Shaping a nanobody to a bacterial thioesterase

A binder for this bacterial thioesterase must cover a chemically mixed surface. Small and aromatic side chains on neighbouring strands lie beside exposed glutamates and a polar, glycine-rich tail. Burying the nonpolar parts is favourable, but any charge covered along with them needs a partner to replace the water it loses.

The target sequence is: MDALGHVNNCVFLEYLECARVGYFEATGWDSRDTTPTRQGPILVSQTFNYRRQLHYPAEVEVGVTCAEIRQRSFVLSYAVFKKESEELFGDGSTVLVWLDFAANKAVEIPPNVRAHLAQGQNGDGHQRKEGGWLT

The starting nanobody is: DVQLQESGGGLVQAGGSLRLSCAASGSINDMIVMGWWRQAPGKEREFVARIFLNRSRHLADSVKGRFTISIDSAENTLALQMNRLKPEDTAVYYCFAYKGDSYWGQGTQVTVSS

The two are predicted to dock like this:
Amino acid sequence: MDALGHVNNCVFLEYLECARVGYFEATGWDSRDTTPTRQGPILVSQTFNYRRQLHYPAEVEVGVTCAEIRQRSFVLSYAVFKKESEELFGDGSTVLVWLDFAANKAVEIPPNVRAHLAQGQNGDGHQRKEGGWLT
Amino acid sequence: DVQLQESGGGLVQAGGSLRLSCAASGSINDMIVMGWWRQAPGKEREFVARIFLNRSRHLADSVKGRFTISIDSAENTLALQMNRLKPEDTAVYYCFAYKGDSYWGQGTQVTVSS
Repeated sequence: MDALGHVNNCVFLEYLECARVGYFEATGWDSRDTTPTRQGPILVSQTFNYRRQLHYPAEVEVGVTCAEIRQRSFVLSYAVFKKESEELFGDGSTVLVWLDFAANKAVEIPPNVRAHLAQGQNGDGHQRKEGGWLT
Repeated sequence: DVQLQESGGGLVQAGGSLRLSCAASGSINDMIVMGWWRQAPGKEREFVARIFLNRSRHLADSVKGRFTISIDSAENTLALQMNRLKPEDTAVYYCFAYKGDSYWGQGTQVTVSS
């Protein structure tokens, strides 16, 4: 919170991180557990458009979708709404690269990960706890 | 550009059920969020329910336990199942979607008689 009682722009990036963790869990993939494969997604680019100021205390709901799946990377899109409102506080995107941690190189997204990302786009799976908002 | 078309409204007795549907011109799997708002005569439009692509759902307190929101990917529709309807649920119900911009349907009338 800044000196004017507004949520600073770094907090919005934390909202996006929380939402994408919830998104991955809903598709059956925990992006923070790299132990089995020694590979995982790495955030390489992030953009966010601030459309309205958010004042503390704040309740928001964050929507996430996989906007694009490439050979070695994917793009997630986000929208941050006021809770129970069509009021949009901001929107943005993240580019994540699939990295082999040992080689420190971008590698092709594994087929099982690609399938999980595609399931998140379709949204019909009922396999994971729901996430994606802050209260 | 997304067009939304609601259907399923009508007259129903208190305690009854109604199922609203919202057809989208584009794939609903491309929407970040979809939902339902309603507007009763003389009142401001109010939130009813929404569903995000990660399938997280939020329903207004006034409808929790009575309404269910869902997506039918095969029919490319958003649904609102409304059970144990009350006269206070009488309103025009609007479908909402967000995909880079906000889109609203034309609305469907729901009337609950006592």

All structures here are models, and every verdict on binding comes from computation rather than measurement. Residues are numbered sequentially along each chain, not by an antibody scheme. Substitutions are always in the binder, and each mutant is built on and compared with the template, the best design so far.

Edited by Phe52Asn/Leu53Ile/Tyr98Arg, the binder is predicted to bind much less strongly. In the template, Phe52 of CDR2 lies across target Glu61, Val62 and Gly63, Leu53 meets target Thr65, and Tyr98 of CDR3 covers target Ala79, Phe81 and Leu88. The mutant has no reliable binding mode. Replacing two rings with polar groups plausibly costs nonpolar contact, though the effects cannot be separated.

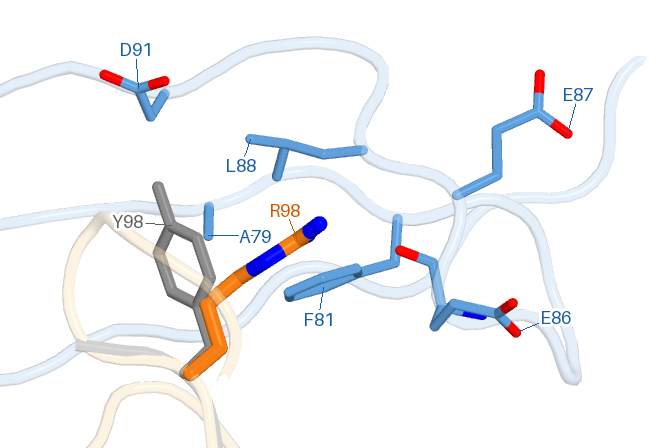
Tyr98Arg is overlaid on the template pose near target Ala79, Phe81 and Leu88, with the old side chain gray, the new one orange and target residues blue. Here and below, any dashes link polar atoms that lie close in one sampled model; the text counts only contacts that most of the models share.

Swapping in Phe52Ile/Asn54Asp/Ser56Asp is expected to leave a far weaker binder. Besides the ring at 52, these CDR2 substitutions replace Asn54, which only grazes target Ala26, and Ser56, which has no lasting contact. The model cannot place the mutant with confidence, so the smaller side chain cannot be weighed against the two added charges.

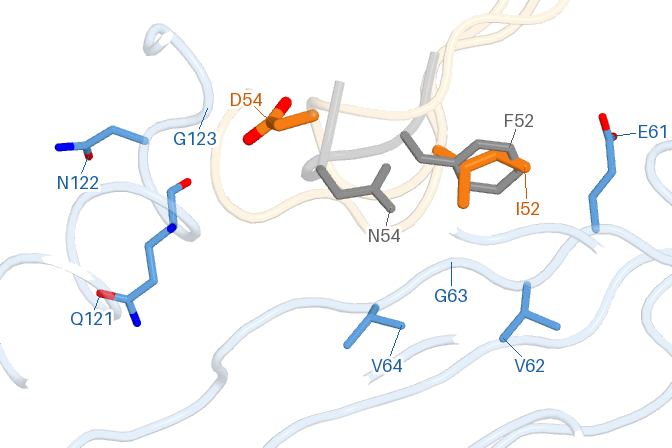
Phe52Ile and Asn54Asp are overlaid on the template pose near target Glu61 to Val64.

The Asn29Ser/Phe52His mutant looks, in the model, like a large step backward. Asn29 of CDR1 merely brushes target Thr65, so suspicion falls on position 52. Histidine keeps a ring but is more polar, and may suit target Val62 and Gly63 poorly. No dependable complex emerges to confirm this.

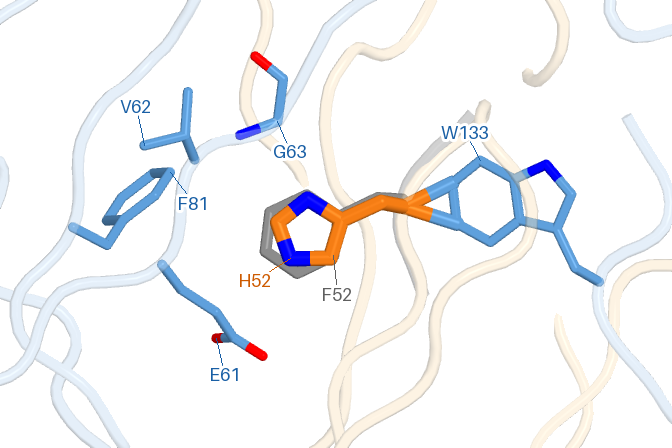
Phe52His is shown with target Glu61, Val62, Gly63 and Phe81.

The Ile51Phe/Arg55Asn variant is predicted to be better able to bind. Neither side chain at 51 in CDR2 touches the target steadily. Arg55 rested on target Gly123, whereas Asn55 just reaches target Leu134. The binder shifts, and its Ile32 leaves target Thr65. These contacts do not explain the gain. Both substitutions enter the template.

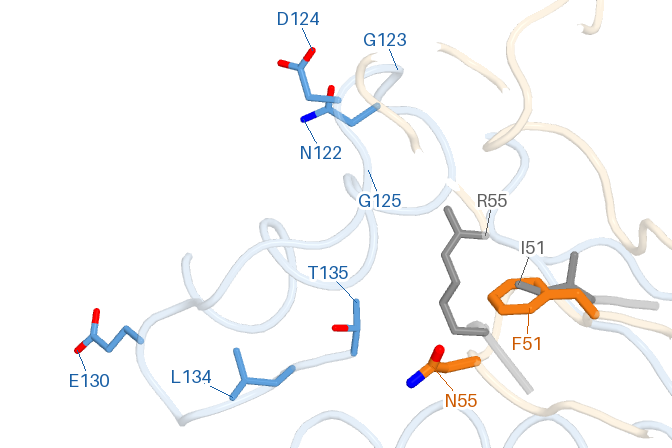
Ile51Phe and Arg55Asn are shown with target Asn122 to Gly125 and Leu134.

Against the new template, Asn29Ser/Arg50Ile likely loses heavily on predicted binding. Asn29 now lies against target Asn122. Arg50 of CDR2 forms a salt bridge with target Glu61, leans on target Phe81 and hydrogen-bonds to the target backbone at Lys82 and Ser85. Isoleucine can supply none of those polar bonds, a likely reason that no convincing pose is found.

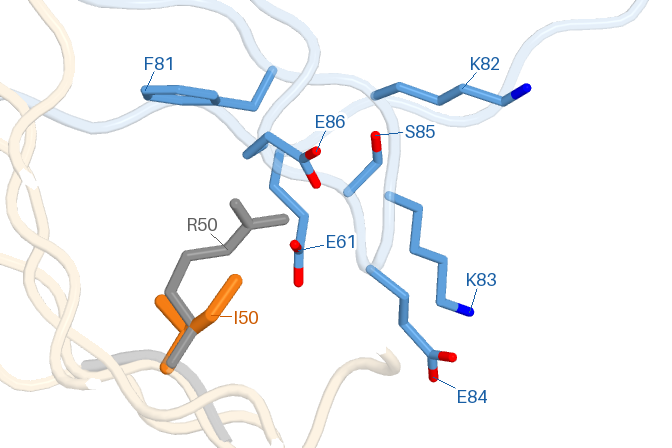
Arg50Ile is overlaid on the template pose near target Glu61, Phe81, Lys82 and Ser85.

If Asn54Thr/Asn55Leu is tested, it is predicted to come out far behind the template. Thr54 keeps the contact that Asn54 now makes with target Tyr23, and Leu55 trades a glancing touch on target Leu134 for packing against target Gln121. The binder moves, but the contacts offer no clear reason for so large a loss.

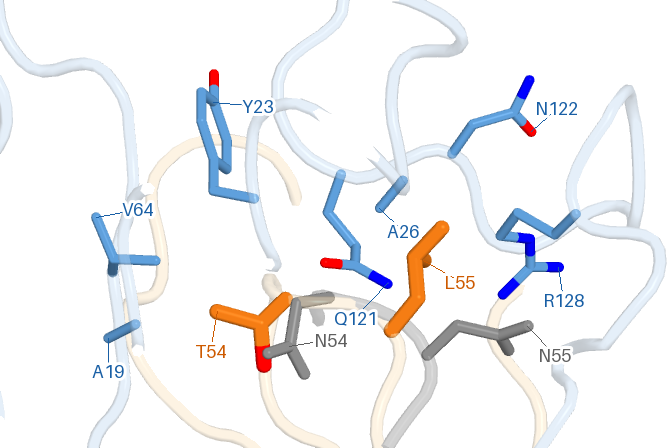
Asn54Thr and Asn55Leu are shown with target Tyr23, Val64 and Gln121.

With Met31Phe/Ile32Val/His58Phe, predicted binding is much weaker. In CDR1, position 31 grazes target Thr65 before and after, while Val32 keeps target Gly63 and Tyr78 but loses Ser77 and Ala79. In CDR2, His58 hydrogen-bonded to target Glu84, whereas Phe58 sits against target Glu61. A nonpolar ring beside a carboxylate may be a poor exchange. The shifted pose adds contact between binder Tyr98 and target Asp91, evidently without making up the loss.

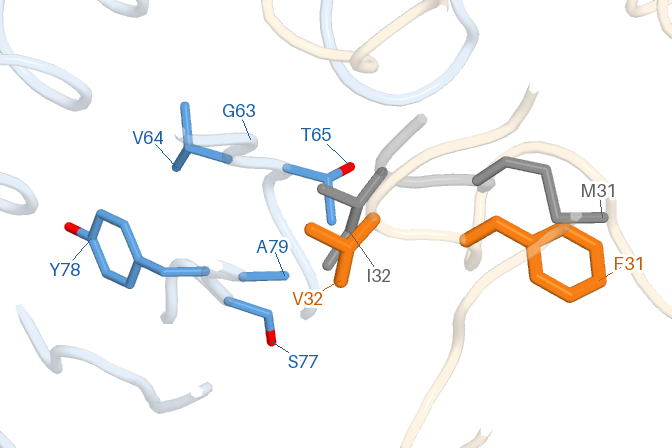
Met31Phe and Ile32Val are shown with target Gly63, Thr65 and Ser77 to Ala79.

Introducing Ile32Val/Arg50Tyr/Phe52Ile should, by computation, give a far weaker binder. All three original side chains contact the target strands, and the mutant finds no reliable pose. Tyrosine can donate a hydrogen bond but has no positive charge for target Glu61, so loss of the arginine is again a plausible contributor.

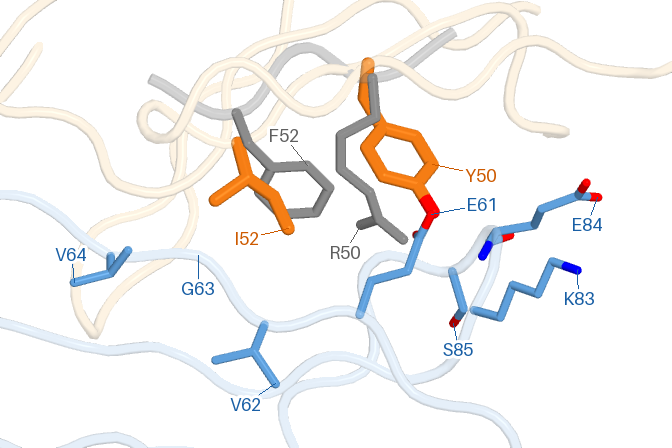
Arg50Tyr and Phe52Ile are overlaid on the template pose near target Glu61 to Val64 and Glu84.

The Leu53Gly/Asn55Arg mutant looks like an improvement in predicted binding. Leu53 only skimmed target Thr65 and Gly120, and Gly53 only skims target Val64. The restored Arg55 has no steady partner. Since the pose changes, glycine may let CDR2 settle differently, but no new contact at either position accounts for the gain. This mutant becomes the template.

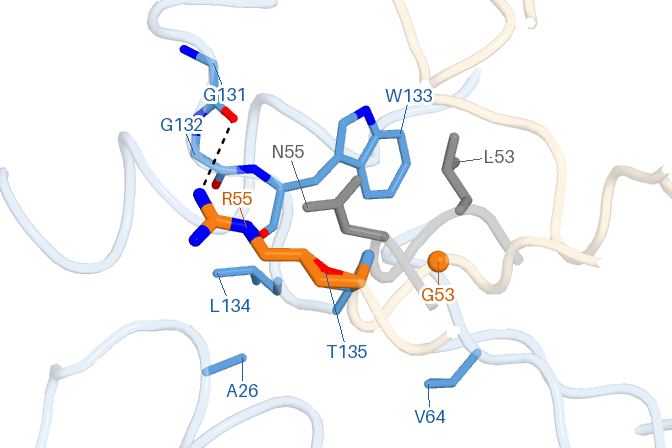
Leu53Gly and Asn55Arg are shown with target Ala26, Val64 and Leu134.

The Ser27Asp/Phe52Ile/Arg55Lys variant is predicted to be about as able to bind as the template, which is kept. Position 27 of CDR1 stays clear of the target, and Lys55 grazes target Gly123 and Asp124. Phe52 covered target Glu61 and Val62, while Ile52 covers Glu61 and Gly63. As the binder shifts, its Ile32 regains target Thr65 and its Trp37 hydrogen-bonds to target Glu86, but its Asn29 loses a backbone bond to Thr65 and its Phe96 leaves target Phe81. In this setting an aliphatic side chain can serve at 52, so that substitution need not be what defeated the earlier mutants containing it.

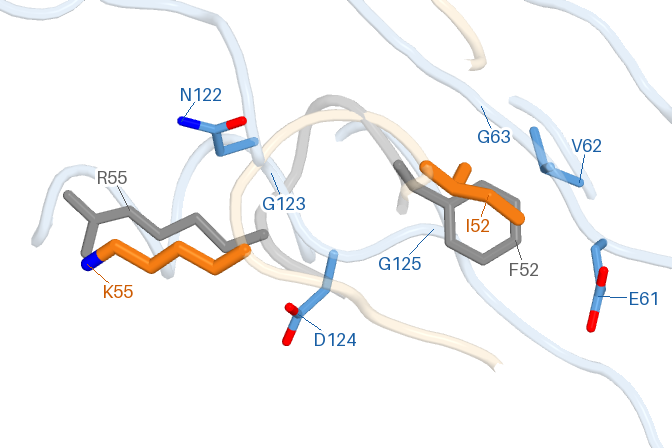
Phe52Ile and Arg55Lys are shown with target Glu61 to Gly63, Gly123 and Asp124.

Against the template, Val33Asn/Arg55Val/Ser56Asp likely loses on modelled binding. Asn33 of CDR1 still meets target Phe81, but offers an amide where valine offered hydrocarbon. Positions 55 and 56 have no steady contacts before or after. The pose shifts, bringing binder Ile32 onto target Thr65 while breaking the bonds from binder Asn29 to Thr65 and from binder Arg50 to the target Lys82 backbone. Binder Asn54 also leaves target Tyr23. The cost may therefore be partly indirect.

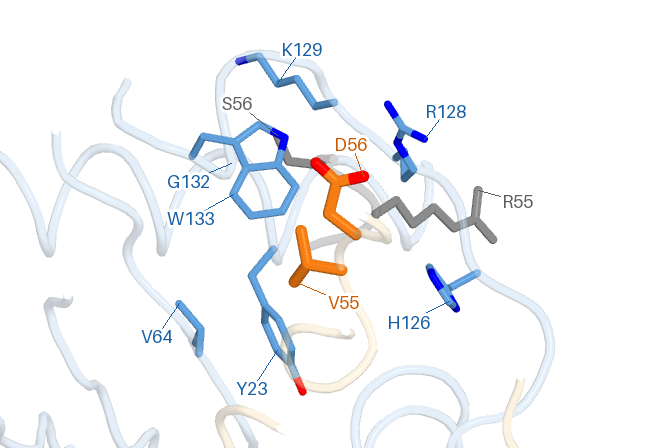
Arg55Val and Ser56Asp are shown with target Tyr23, His126 and Arg128.

Asp30Leu/Tyr98Ser is expected to finish far behind the template. Asp30 of CDR1 hardly reaches target Thr65, whereas Tyr98 spans target Ala79, Phe81 and Leu88. Serine keeps a hydroxyl but is too small to cover that nonpolar patch, which probably explains why the model settles on no trustworthy complex.

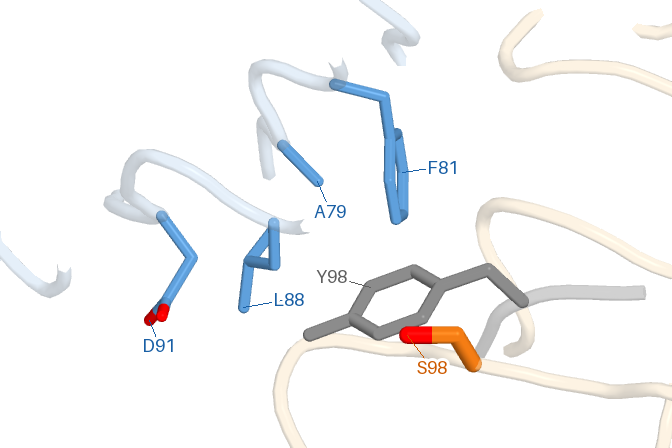
Tyr98Ser is shown with target Ala79, Phe81, Leu88 and Asp91.

Edited by Gly53Asp/Arg55Tyr, the binder is predicted to bind less strongly. Asp53 exchanges a light touch on target Val64 for others on target Ala26 and Gln121 to Gly123, and position 55, previously free, now rests on Ala26. The binder shifts, so that its Arg50 loses the target Lys82 backbone and its Asn54 loses target Tyr23. New peripheral contacts seem to come at the expense of established ones.

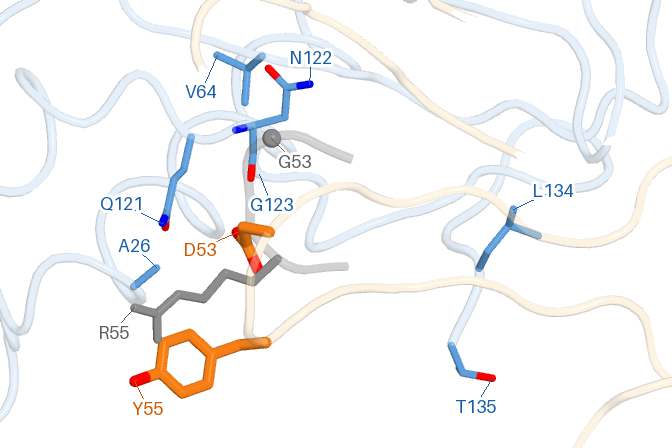
Gly53Asp and Arg55Tyr are shown with target Ala26, Val64 and Gln121 to Gly123.

Swapping in Ile32Val/Val33Ala/Asn54Asp is predicted to leave a stronger binder. Although smaller, Val32 retains target Gly63, Ser77, Tyr78 and Ala79, and Ala33 retains target Phe81. Asp54 keeps target Tyr23 and Val64, and adds a backbone-to-backbone hydrogen bond with Val64 and a salt bridge with target Arg128. In the adjusted pose, binder Trp37 hydrogen-bonds to target Glu86, and binder Phe52 also reaches Phe81 and Arg128. A closer fit and the new charge pair may both contribute. Val32 and Asp54 each appeared in losing mutants, so their value may depend on their neighbours. All three substitutions join the template.

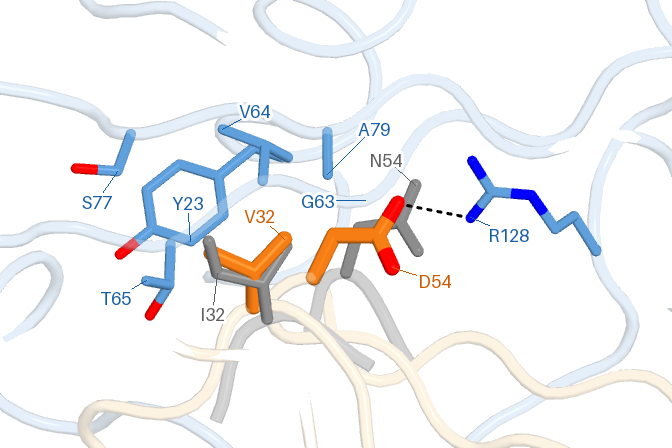
Ile32Val and Asn54Asp are shown with target Tyr23, Val64, Ser77, Ala79 and Arg128.

The Met31Phe/Ala33Gly/Tyr98Met mutant looks like a large step backward in the prediction, and has no credible pose. Met31 only brushes target Thr65 and Gln121, but Ala33 and Tyr98 both bear on target Phe81. Removing a methyl group from one and the ring from the other probably leaves that phenylalanine poorly covered.

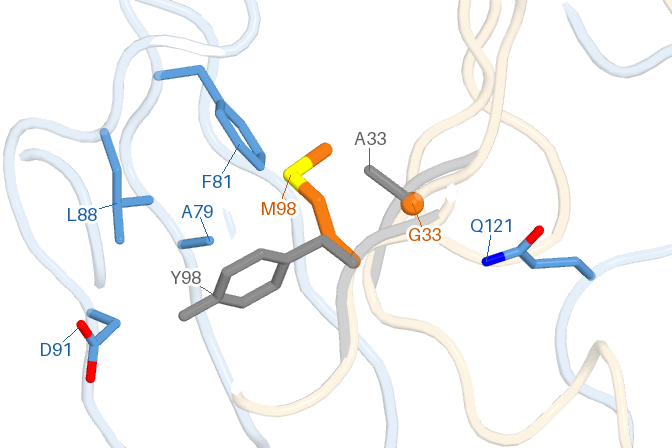
Ala33Gly and Tyr98Met are overlaid on the template pose near target Ala79, Phe81 and Leu88.

The Arg55Phe/Tyr98Leu variant is computed to be much less able to bind, and cannot be placed with confidence. In this template, Arg55 hydrogen-bonds to target Gln119 and the Gly120 backbone, and pairs its own backbone with target His126. Phenylalanine has no side-chain donors. Leu98 is nonpolar but lacks tyrosine's broad face for the patch around target Phe81. Either change could be responsible.

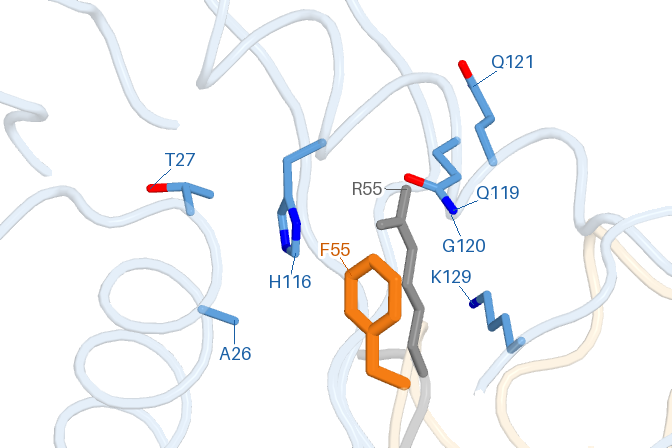
Arg55Phe is shown with target Ala26 and Gln119 to Gln121.

Against the template, Arg50Gly/Phe51Ser/Arg55Ser likely loses by a wide margin in predicted binding. It removes the salt bridge to target Glu61, the ring at 51 that now lies on target Asp124 and Gly125, and the long side chain reaching target Gln119. No dependable pose remains, and the loss cannot be assigned to one position.

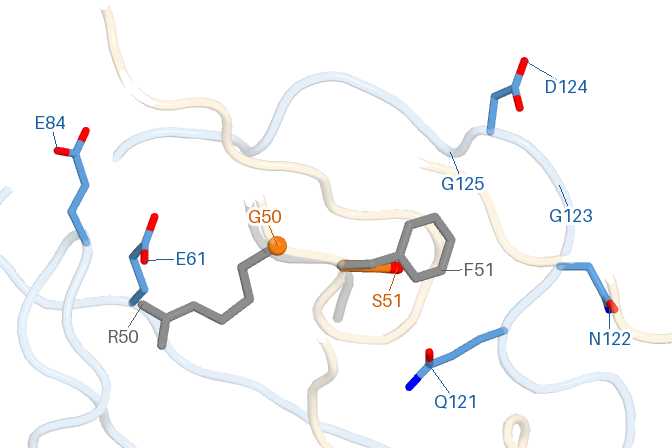
Arg50Gly and Phe51Ser are overlaid on the template pose near target Glu61, Glu84, Asp124 and Gly125.

If Ser56Ile/Arg57Ile is tested, it is expected to come out roughly level with the template, which is retained. In CDR2, Ser56 contacted target His126 and hydrogen-bonded to target Arg128, whereas Ile56 only packs against Arg128. Arg57 bonded to the target backbone at Asp124, His126 and Arg128, whereas Ile57 just grazes target Gln127. Binder Phe52 loses Arg128, and binder Tyr98 gains target Asp91. The tie suggests that these bonds to the tail contribute little on balance.

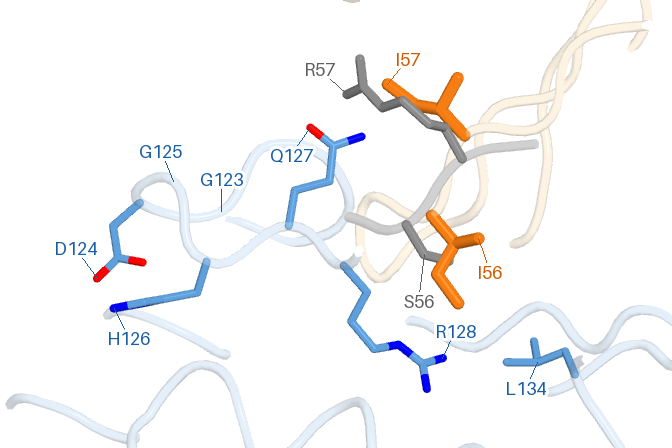
Ser56Ile and Arg57Ile are shown with target Asp124 to Arg128.

The best design overall carries Ile32Val/Val33Ala/Ile51Phe/Leu53Gly/Asn54Asp. It is predicted to bind far better than the starting nanobody, although its modelled interface is only moderately certain.

Its sequence is: DVQLQESGGGLVQAGGSLRLSCAASGSINDMVAMGWWRQAPGKEREFVARFFGDRSRHLADSVKGRFTISIDSAENTLALQMNRLKPEDTAVYYCFAYKGDSYWGQGTQVTVSS

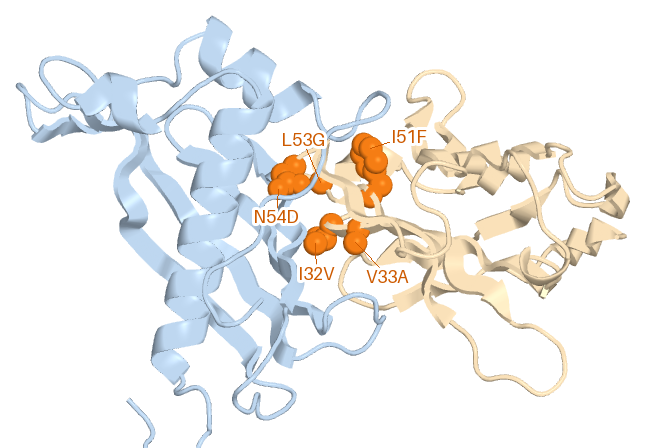
The final complex is shown with the target pale blue, the binder pale orange and the side chains that differ from the start as orange spheres.

The predictions favor a binder that covers the target strands with nonpolar side chains and gives the neighbouring charges polar partners. Tyr98 lies over target Ala79, Phe81 and Leu88, helped by small nonpolar residues at 32 and 33. Position 52 suits a hydrophobic side chain over target Glu61 to Gly63, with phenylalanine retained and isoleucine tolerated in one setting. Arg50 pairs with target Glu61 and the nearby backbone. Binder His58 and Phe47 meet target Glu84, while binder Trp37, Phe96 and Trp104 surround target Glu86. Toward the tail, the favored combination is Phe51, Gly53 and an Asp54 that can reach target Arg128, with Arg55 beside it. Positions 56 and 57 appear more forgiving.

The changes to avoid are loss of Arg50 or Tyr98, a polar side chain at 52, and added peripheral bulk that displaces established contacts. Every mutant lacking Arg50 or Tyr98 is predicted to bind far more weakly. Because substitutions always came in groups, however, each of these preferences remains an inference.